# Mutational analysis of an antibody Fv against a UspA domain protein

A helical tyrosine, met by two leucines of the antibody's light chain, marked the modelled binding site on the UspA domain protein from Methanomicrobiales. Structures and binding changes alike were computed for each variant, not measured.

Target sequence: MTLFKKILIATDGSENNQTAVETGIEIAQACGSNVYVVYVIDMRTFESLPADVGMRDTYLLLQNEANTVLDRVRKLGGDLALETKILEGRPATEIVEFAAENSIDLIVIGTQGKTGIKRLLLGSVAETVIRSATSKVLVVKNNPITET

Starting Fv: VH: EVQLLESGGGLVQPGGSLRLSCAASGFTFSSYYMSWVRQAPGKGLEWVSSIIDDGSRTYYADSVKGRFTISRDNSKNTLYLQMNSLRAEDTAVYYCARLRKPKHKLTFYMDVWGQGTTVTVSS VL: QAVLTQPASLSASPGASASLTCTLRSGIRVGNLYIYWYQQKPGSPPQYLLRYKDDSDKQQGSGVPSRFSGSKDASANAGILLISGLQSEDEADYYCMIDLLLNLVFGGGTKLTVL

Structure prediction before any mutation:
Amino acid sequence: MTLFKKILIATDGSENNQTAVETGIEIAQACGSNVYVVYVIDMRTFESLPADVGMRDTYLLLQNEANTVLDRVRKLGGDLALETKILEGRPATEIVEFAAENSIDLIVIGTQGKTGIKRLLLGSVAETVIRSATSKVLVVKNNPITET
Amino acid sequence: EVQLLESGGGLVQPGGSLRLSCAASGFTFSSYYMSWVRQAPGKGLEWVSSIIDDGSRTYYADSVKGRFTISRDNSKNTLYLQMNSLRAEDTAVYYCARLRKPKHKLTFYMDVWGQGTTVTVSS
Amino acid sequence: QAVLTQPASLSASPGASASLTCTLRSGIRVGNLYIYWYQQKPGSPPQYLLRYKDDSDKQQGSGVPSRFSGSKDASANAGILLISGLQSEDEADYYCMIDLLLNLVFGGGTKLTVL
Repeated sequence: MTLFKKILIATDGSENNQTAVETGIEIAQACGSNVYVVYVIDMRTFESLPADVGMRDTYLLLQNEANTVLDRVRKLGGDLALETKILEGRPATEIVEFAAENSIDLIVIGTQGKTGIKRLLLGSVAETVIRSATSKVLVVKNNPITET
Repeated sequence: EVQLLESGGGLVQPGGSLRLSCAASGFTFSSYYMSWVRQAPGKGLEWVSSIIDDGSRTYYADSVKGRFTISRDNSKNTLYLQMNSLRAEDTAVYYCARLRKPKHKLTFYMDVWGQGTTVTVSS
Repeated sequence: QAVLTQPASLSASPGASASLTCTLRSGIRVGNLYIYWYQQKPGSPPQYLLRYKDDSDKQQGSGVPSRFSGSKDASANAGILLISGLQSEDEADYYCMIDLLLNLVFGGGTKLTVL
């Protein structure tokens, strides 16, 4: 019996999230899973910009960051059956909806994202995904020993 | 059926003003983002402006910023474009368009277009 | 430099295929963007044809024949509109478009002639 056939890994490219990505890939390798890796461009990221001028440039910058992050994950995944997706909107909502639409068996996320508050045990995205997802959710604590 | 009907085009001198209207029918207007797109004679399409569903955010092409103002009245199912300080290069057919987006994306496209209204800026 | 570049004109025979390119300028990667396509016949407003991001994420506009399809050439940084089995009614202007956060950008358009 295959424990997890479809795994969704959610990443924002931050150090807080890196251990979750690595763990999700290791599980997928062990189970022979199909993998979706999603990067969610959070529209709230640019709400604090001083003017509407440069919205196009900001969007392109976010797209380039997403591509860079997803390229790194594809390389880490090696021979896995792995698809990458850039989603846009509110991170928790996009993760939960994408998972339901694609019949994901396991969602893998970190405890904190880019804007995580160190004192909180669980970030708002992770909390909302846990409460709202219909699939299994693995929440991975950050591992500070990542080197290369 | 879904229809968009533009009006308010005409002949105006450089420096003048016009207000275009777009009457929407056959759909819940207040649920859709809207755009203006123009086409100069013998030229290609140029996006002019967009407005979100409640009117609280507006977007403009650099060529019209500070001169054009997009607005909407959801109680009247009408989109507007106020054009001030008109120039010869603003001469075009102006189309009203309804915007839609793919799921999970913040990108938009025009799924329904009006017939257009002609603006001519000439001395 | 134009954000999107299309050849000004293209001719093809009835029954043949036409491949219309839409090239993004340096600095904008085609890979993760939707390329939207519109058809415009003389005297008429444009009509939405289709969008293409990749084979798992594409959409045909309502009533658009299946002989219209989208693709990309990543090495050329370009979107492609393919029209197979060309018919005389396919003679039109074709525009590509991208949206960068409600900043919509059209290509210059390609006039397709069917001879």

Binder residues carry the prefix H: (heavy chain) or L: (light chain), and target residues have none. Numbering runs sequentially along each chain rather than following an antibody scheme.

In the starting design, CDR-L3 lay against that tyrosine, Tyr59, while CDR-L1 reached Leu60 and Asn67. CDR-H3 ran along the strand from Ile86 to Glu88 and met the helix spanning Glu94 to Glu101. Each round was built on and compared with the baseline, the best design up to that point.

## Round 1: H:His104 to Lys and L:Leu100 to Asp

Mutating H:His104 to Lys and L:Leu100 to Asp made predicted binding far weaker. The histidine, in CDR-H3, had rested against Leu87, Glu94, Glu97 and Phe98, hydrogen bonded to Glu94 and Glu101, and paired its backbone with that of Glu88. The leucine, in CDR-L3, had covered Arg56, Tyr59 and Leu60. The variant could not be placed reliably, so its contacts were unknown. Losing the ring or putting a charge on a largely nonpolar patch could each have been responsible.

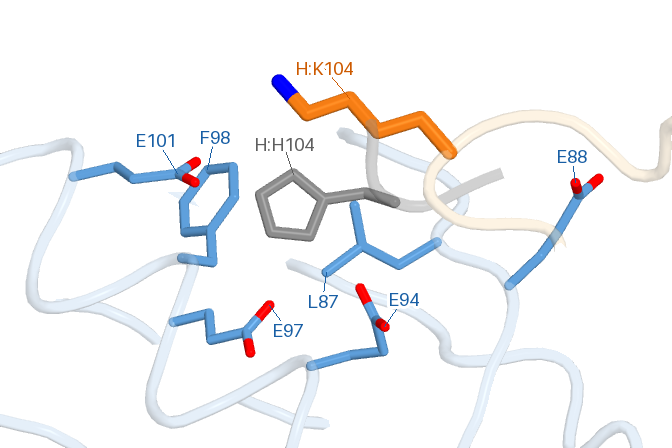
H:His104 to Lys, with the old side chain in gray, the new one in orange, and target residues Leu87, Glu88, Glu94, Glu97, Phe98 and Glu101 in blue. Here and below, any dashes link polar atoms that lie close in one sampled model; the text follows the consensus of the predictions, so the two can differ.

## Round 2: L:Leu33 to Gln

L:Leu33 to Gln, in CDR-L1, was computed to be highly favorable and entered the baseline. The leucine had only grazed Tyr59, whereas the glutamine hydrogen bonded to Gln63. Nearby, the backbone of L:Asn32 also bonded to Gln63 and L:Arg29 settled against Asn64, although H:Leu106 lost its packing with Glu88. An amide probably suited this polar stretch of helix better than an underused hydrocarbon side chain.

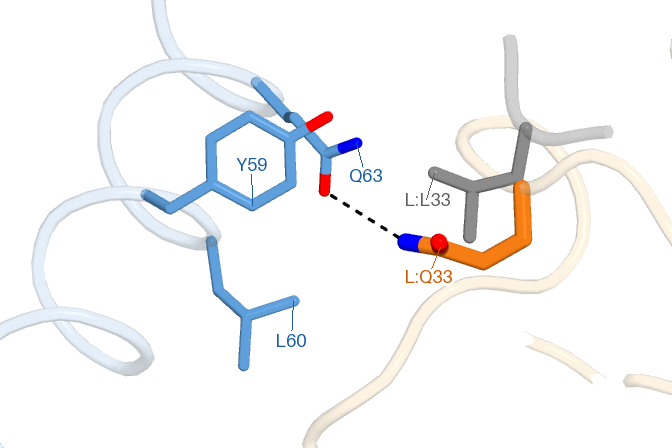
L:Leu33 to Gln beside target Tyr59, Leu60 and Gln63.

## Round 3: H:His104 to Ala and L:Leu101 to Ile

Predicted binding was much weaker with H:His104 to Ala and L:Leu101 to Ile, and neither was kept. No dependable arrangement of the complex emerged. Alanine cannot supply the ring packing or the side-chain hydrogen bonds to Glu94 and Glu101, while isoleucine reshaped a CDR-L3 residue that had fitted against Phe46, Met55, Arg56 and Tyr59. The two effects could not be separated.

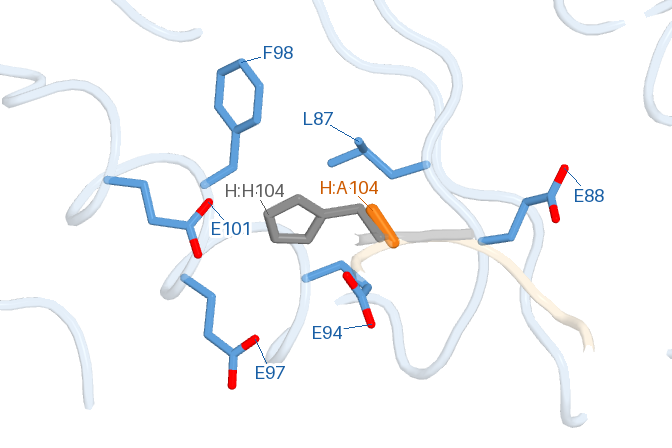
H:His104 to Ala among target Leu87, Glu88, Glu94, Glu97, Phe98 and Glu101.

## Round 4: L:Leu101 to Thr

The single mutation L:Leu101 to Thr was computed to be very unfavorable and was dropped. Threonine still reached Met55 and Arg56 but lost the rings of Phe46 and Tyr59. The Fv shifted, bringing H:Tyr33 onto Met43 and Glu47 and H:Ile52 onto Glu47, while H:Lys105 let go of the strand and L:Ile28 left Leu60. A short, polar side chain was apparently unable to hold this hydrophobic patch.

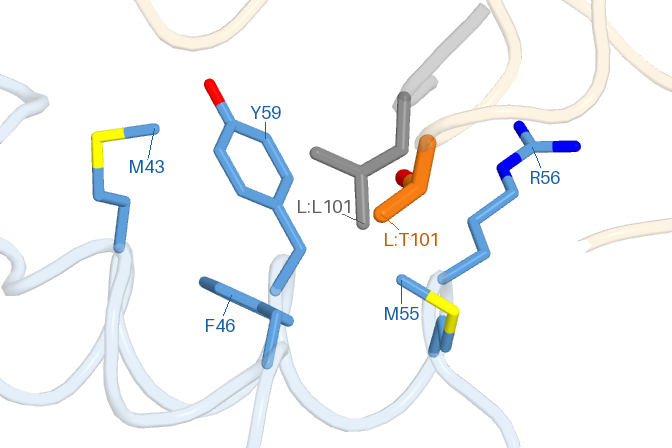
L:Leu101 to Thr with target Met43, Phe46, Met55, Arg56 and Tyr59.

## Round 5: H:Leu106 to Val and L:Leu104 to Met

Together, H:Leu106 to Val and L:Leu104 to Met gave stronger predicted binding, and both were carried forward. In CDR-H3, valine preserved the contact with Met43 and the backbone hydrogen bond to Glu88, and added packing against Glu88. Neither residue at L:104, in CDR-L3, touched the target consistently. A closer fit to the strand may have helped, but an indirect effect of the methionine was also possible.

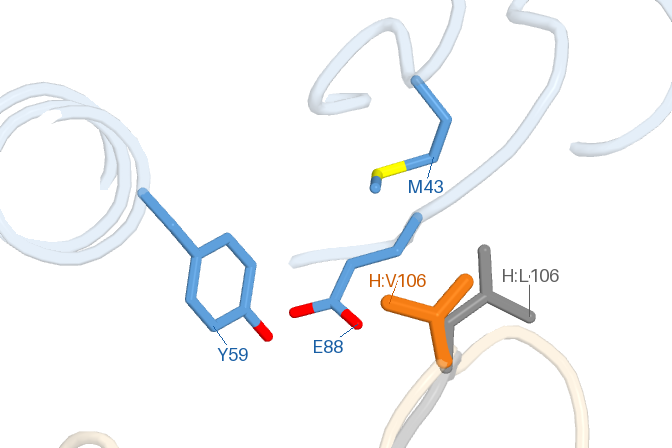
H:Leu106 to Val near target Met43, Tyr59 and Glu88.

## Round 6: H:Lys105 to Asn and L:Gln33 to His

H:Lys105 to Asn with L:Gln33 to His left predicted binding about the same, and the baseline stood. Asparagine retained the lysine's hydrogen bond to the Ile86 backbone and its contact with Glu88, and histidine took over the bond to Gln63. Elsewhere, H:Tyr59 met Ala51 and L:Asp54 formed a salt bridge with Lys85, while L:Arg29 left Asn64. Both replacements seemed able to do the same polar work as their predecessors.

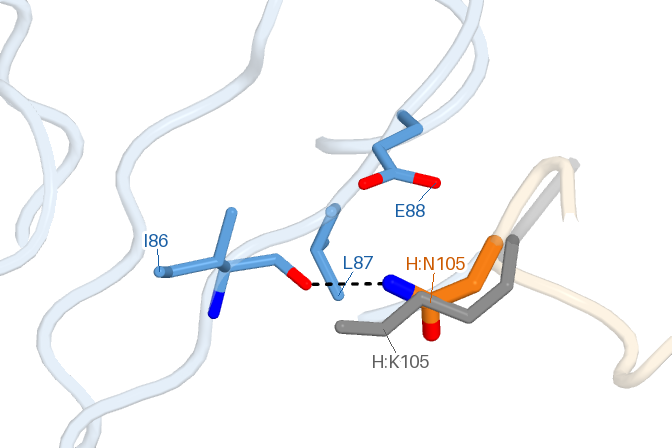
H:Lys105 to Asn alongside target Ile86, Leu87 and Glu88.

## Round 7: L:Gly27 to Leu and L:Arg29 to Phe

The CDR-L1 mutations L:Gly27 to Leu and L:Arg29 to Phe were computed to be roughly neutral and were not adopted. Leucine, like glycine, only brushed Leu60, and phenylalanine lay against Asn64 as arginine had. The extra hydrophobic surface found no new partner, which probably explained the lack of change.

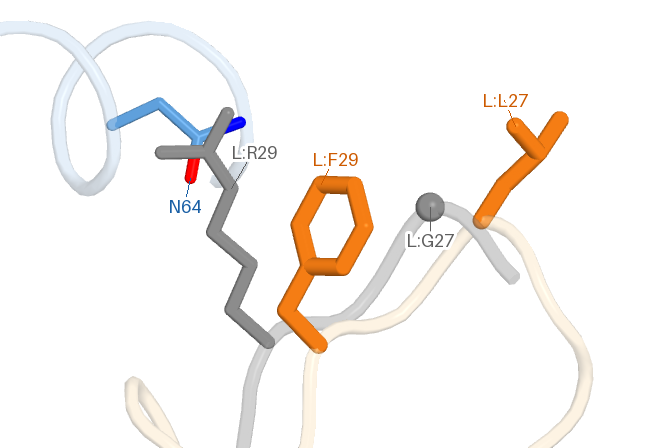
L:Arg29 to Phe and L:Gly27 to Leu with target Asn64.

## Round 8: H:Lys105 to Tyr and L:Ile28 to Phe

Predicted binding hardly moved after H:Lys105 to Tyr and L:Ile28 to Phe, so the baseline was retained. Tyrosine kept the bond to the Ile86 backbone and spread across Ile86, Leu87 and Glu88, while phenylalanine replaced isoleucine on Leu60. H:Arg57 gained bonds to the backbones of Glu47 and Leu49, and H:Tyr59 reached Ala51. However, Arg56 lost a bond with the L:Leu100 backbone and its contact with L:Asn103, so gains and losses may have cancelled.

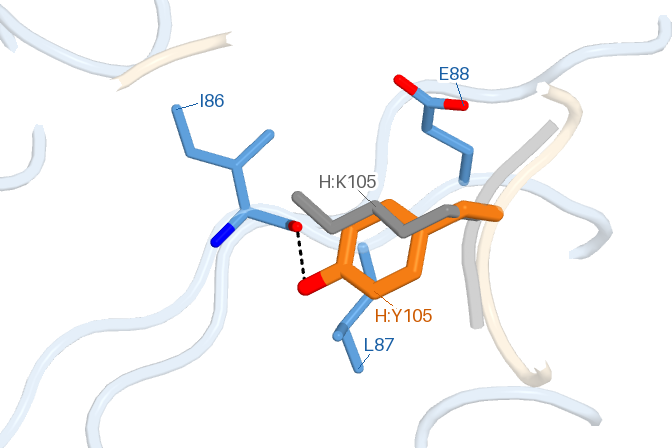
H:Lys105 to Tyr beside target Ile86, Leu87 and Glu88.

## Round 9: L:Ser56 to Ala and L:Asn103 to Ser

Combining L:Ser56 to Ala with L:Asn103 to Ser made no clear difference to predicted binding, and neither was kept. Alanine removed a CDR-L2 hydrogen bond to Lys85, and the shorter serine in CDR-L3 scarcely reached Arg56, where asparagine had packed. The L:Leu100 backbone also lost its bond to Arg56, while H:Tyr59 gained contact with Ala51. The lost interactions with these long, flexible side chains appeared to contribute little.

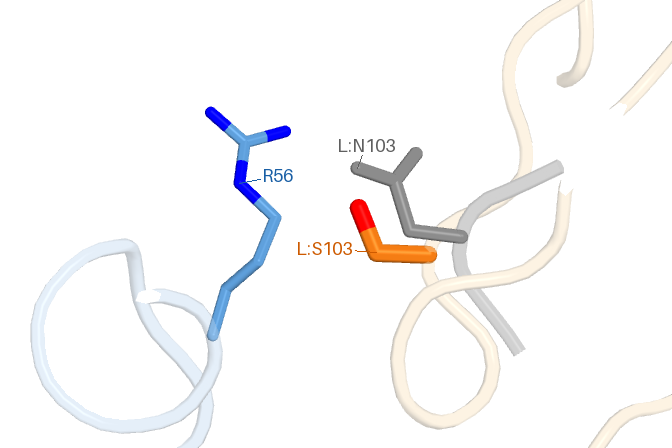
L:Asn103 to Ser next to target Arg56.

## Round 10: L:Ser56 to Arg

L:Ser56 to Arg was computed to be about neutral, leaving the baseline in place. The serine's hydrogen bond to Lys85 gave way to packing and a salt bridge with Glu83. Surface charge pairs compete with water and restrict side-chain motion, which may be why the exchange brought no net benefit.

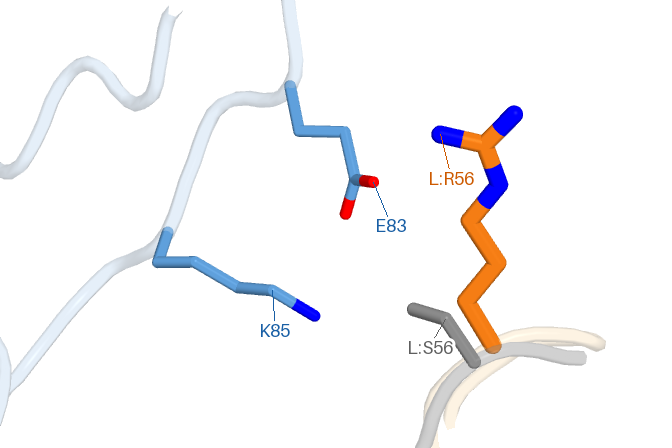
L:Ser56 to Arg with target Glu83 and Lys85.

## Round 11: H:Thr107 to Leu

With H:Thr107 to Leu, predicted binding was weaker, and threonine was retained. This CDR-H3 position merely swapped a glancing contact with Glu88 for one with Tyr59, but the Fv moved on the target. H:His104 lost its packing with Leu87, its backbone pairing with Glu88 and its bond to Glu94. It gained a bond to Glu97, while H:Tyr59 met Met55 and L:Arg29 met Asn67. The larger side chain probably acted indirectly, by unseating the loop.

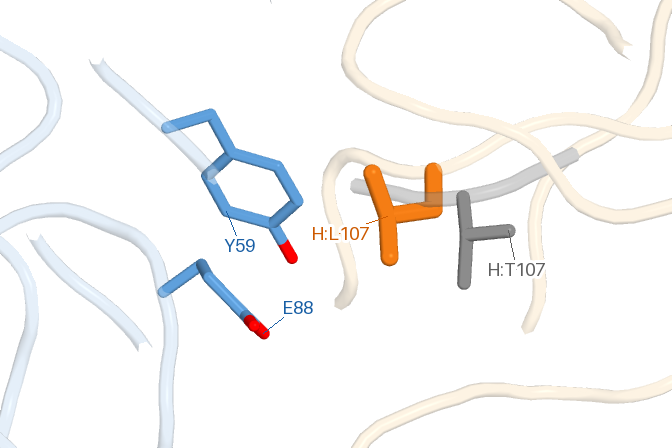
H:Thr107 to Leu near target Tyr59 and Glu88.

## Round 12: H:Lys105 to Ser and H:Val106 to Leu

The pair H:Lys105 to Ser and H:Val106 to Leu was computed to be favorable and formed the new baseline. Serine gave up the bond to Ile86 and only skimmed Glu88. The restored leucine kept the valine's interactions with Met43 and Glu88 and extended to Phe46. H:His104 gained packing with Glu94, as did H:Thr107 with Tyr59. On the other hand, CDR-L1 lost contacts with Asn64, the L:Leu100 backbone lost its bond to Arg56, and L:Arg25 approached the like charge of Arg56.

Better packing around CDR-H3 plausibly outweighed these costs. Because opposite exchanges at H:106 had each appeared in a favorable pair, neither leucine nor valine could be ranked higher on its own.

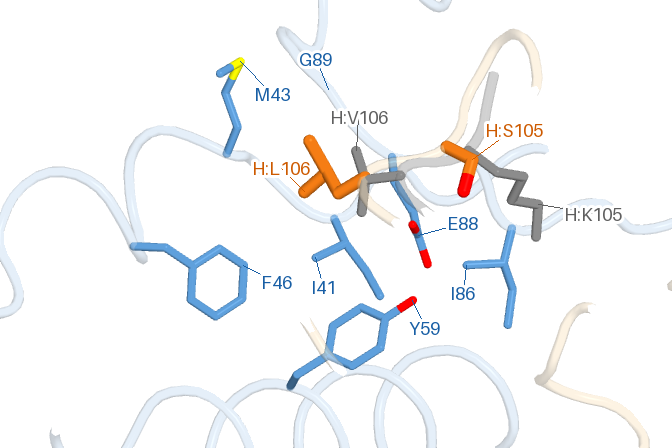
H:Val106 to Leu and H:Lys105 to Ser among target Ile41, Met43, Phe46, Tyr59, Ile86, Glu88 and Gly89.

## Round 13: H:Arg57 to His

Changing H:Arg57 to His in CDR-H2 left predicted binding essentially unchanged, and the mutation was not adopted. Arginine had hydrogen bonded to the Glu47 backbone, whereas histidine made no lasting contact. H:His104 also lost its packing against Glu94. The arginine's bond therefore seemed dispensable.

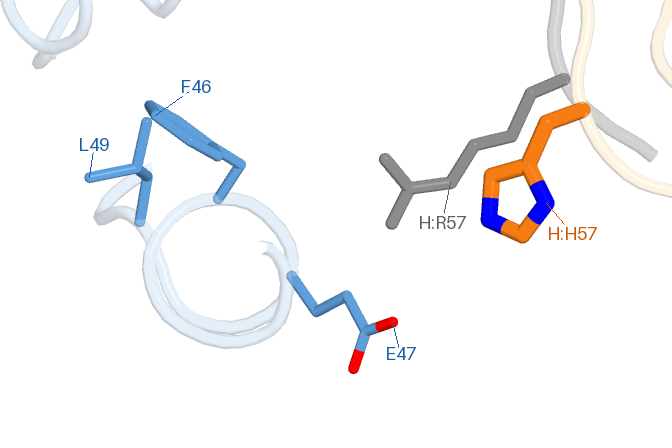
H:Arg57 to His with target Phe46, Glu47 and Leu49.

## Round 14: H:Lys103 to Val and H:Leu106 to Thr

Far weaker predicted binding followed H:Lys103 to Val and H:Leu106 to Thr, and both were discarded. Valine lost the lysine's packing and salt bridge with Glu101. Threonine kept Met43 and the backbone bond to Glu88 and added another hydrogen bond there, but no longer packed against Phe46 or Glu88. H:Thr107 also came off Tyr59. The missing charge pair, the polar group at a hydrophobic position, or both could have caused the drop.

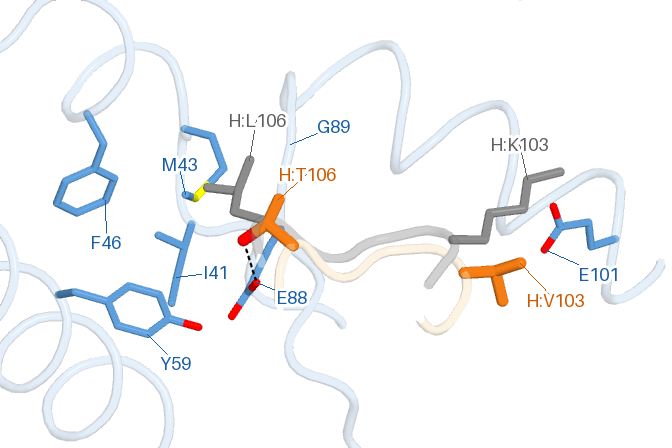
H:Leu106 to Thr and H:Lys103 to Val with target residues including Met43, Phe46, Glu88 and Glu101.

## Round 15: H:Ser105 to Gly and L:Asp99 to Ser

H:Ser105 to Gly plus L:Asp99 to Ser was computed to be unfavorable, so the baseline remained. Before and after, H:105 made only marginal contact with Glu88, as did L:99 of CDR-L3 with Tyr59. However, H:His104 lost its packing against Glu97 and Phe98, while L:Lys53 bonded to the Ile86 backbone and L:Leu100 reached Leu60. Glycine may have loosened CDR-H3, although a structural role for the aspartate could not be excluded.

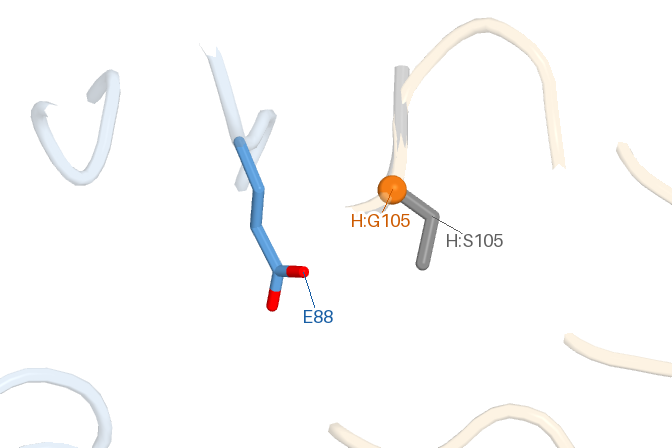
H:Ser105 to Gly beside target Glu88.

## Round 16: H:Arg57 to Tyr and L:Leu100 to Gln

The variant carrying H:Arg57 to Tyr and L:Leu100 to Gln had much weaker predicted binding and was set aside. Tyrosine lost the bond to Glu47 and found no stable partner. Glutamine kept the leucine's contacts with Arg56 and Tyr59 and added Leu60, while H:Thr107 left Tyr59. The contacts alone did not explain so large a loss. Burying a polar amide was a plausible cause, since histidine had been tolerated at H:57, but neither mutation was tested alone.

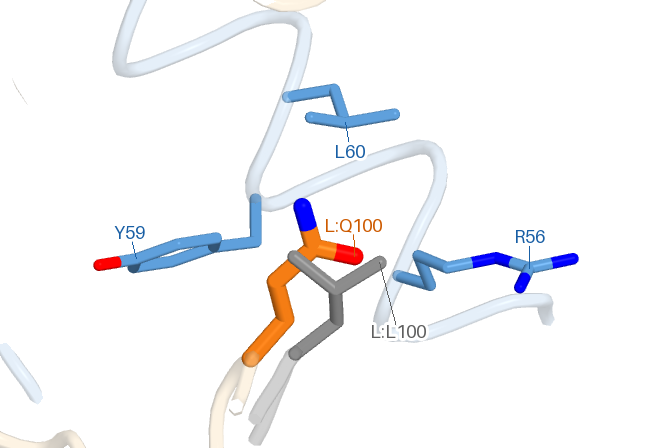
L:Leu100 to Gln with target Arg56, Tyr59 and Leu60.

## Round 17: L:Leu100 to Trp and L:Leu101 to Ile

Mutating L:Leu100 to Trp and L:Leu101 to Ile was computed to be unfavorable, and the leucines stayed. Tryptophan added Leu60 to the existing contacts with Arg56 and Tyr59, and isoleucine met Phe46, Met55 and Tyr59 as leucine had. No lost contact accounted for the result. The bulky ring or the branch close to the backbone may simply have fitted less well.

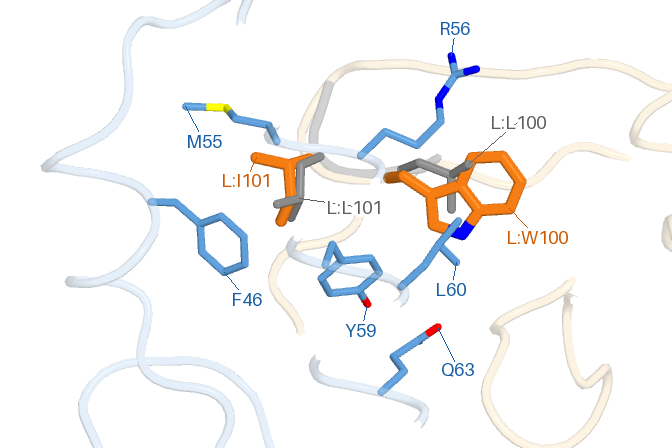
L:Leu101 to Ile and L:Leu100 to Trp among target Phe46, Met55, Arg56, Tyr59, Leu60 and Gln63.

## The final design

The best design was the baseline from round 12, with a confidently modelled interface and far stronger predicted binding than the start. It carried L:Leu33 to Gln, L:Leu104 to Met and H:Lys105 to Ser, with H:106 back at its original leucine.

Final Fv: VH: EVQLLESGGGLVQPGGSLRLSCAASGFTFSSYYMSWVRQAPGKGLEWVSSIIDDGSRTYYADSVKGRFTISRDNSKNTLYLQMNSLRAEDTAVYYCARLRKPKHSLTFYMDVWGQGTTVTVSS VL: QAVLTQPASLSASPGASASLTCTLRSGIRVGNQYIYWYQQKPGSPPQYLLRYKDDSDKQQGSGVPSRFSGSKDASANAGILLISGLQSEDEADYYCMIDLLLNMVFGGGTKLTVL

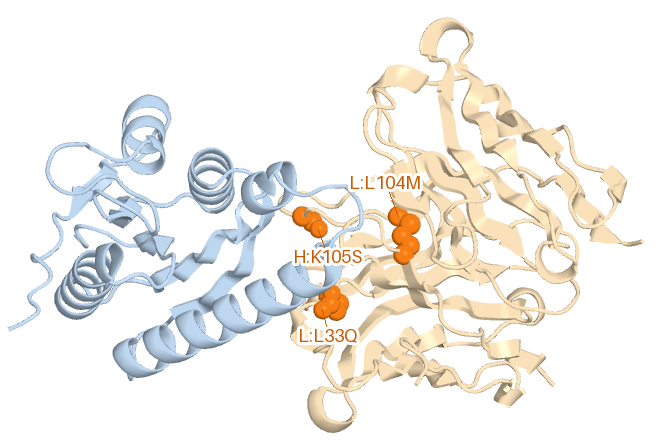
The whole final complex, with the target in pale blue, the binder in pale orange and side chains that differ from the start as orange spheres.

## What the target wants from a binder

The predictions favored leucine-sized hydrophobic side chains on the patch formed by Met43, Phe46, Met55 and Tyr59: leucine at L:100 and L:101, and leucine or valine at H:106. The evidence was most direct for L:101. At L:33, they favored a hydrogen-bonding partner for Gln63, with glutamine giving a large gain and histidine apparently serving too.

Across the Glu88 strand and the acidic helix, they favored designs with H:His104 seated against Leu87 and Phe98, backbone bonds to Glu88, and a positive H:Lys103 opposite Glu101, although both residues were only mutated alongside others. H:105 accepted lysine, asparagine, tyrosine or serine. Extra hydrophobic bulk at L:27 to L:29 and a new salt bridge at L:56 brought no predicted benefit.

The changes to avoid were those that put polar groups on the hydrophobic patch, reshaped the CDR-L3 leucine pair, or displaced H:His104, as leucine at H:107 did and glycine at H:105 may have done.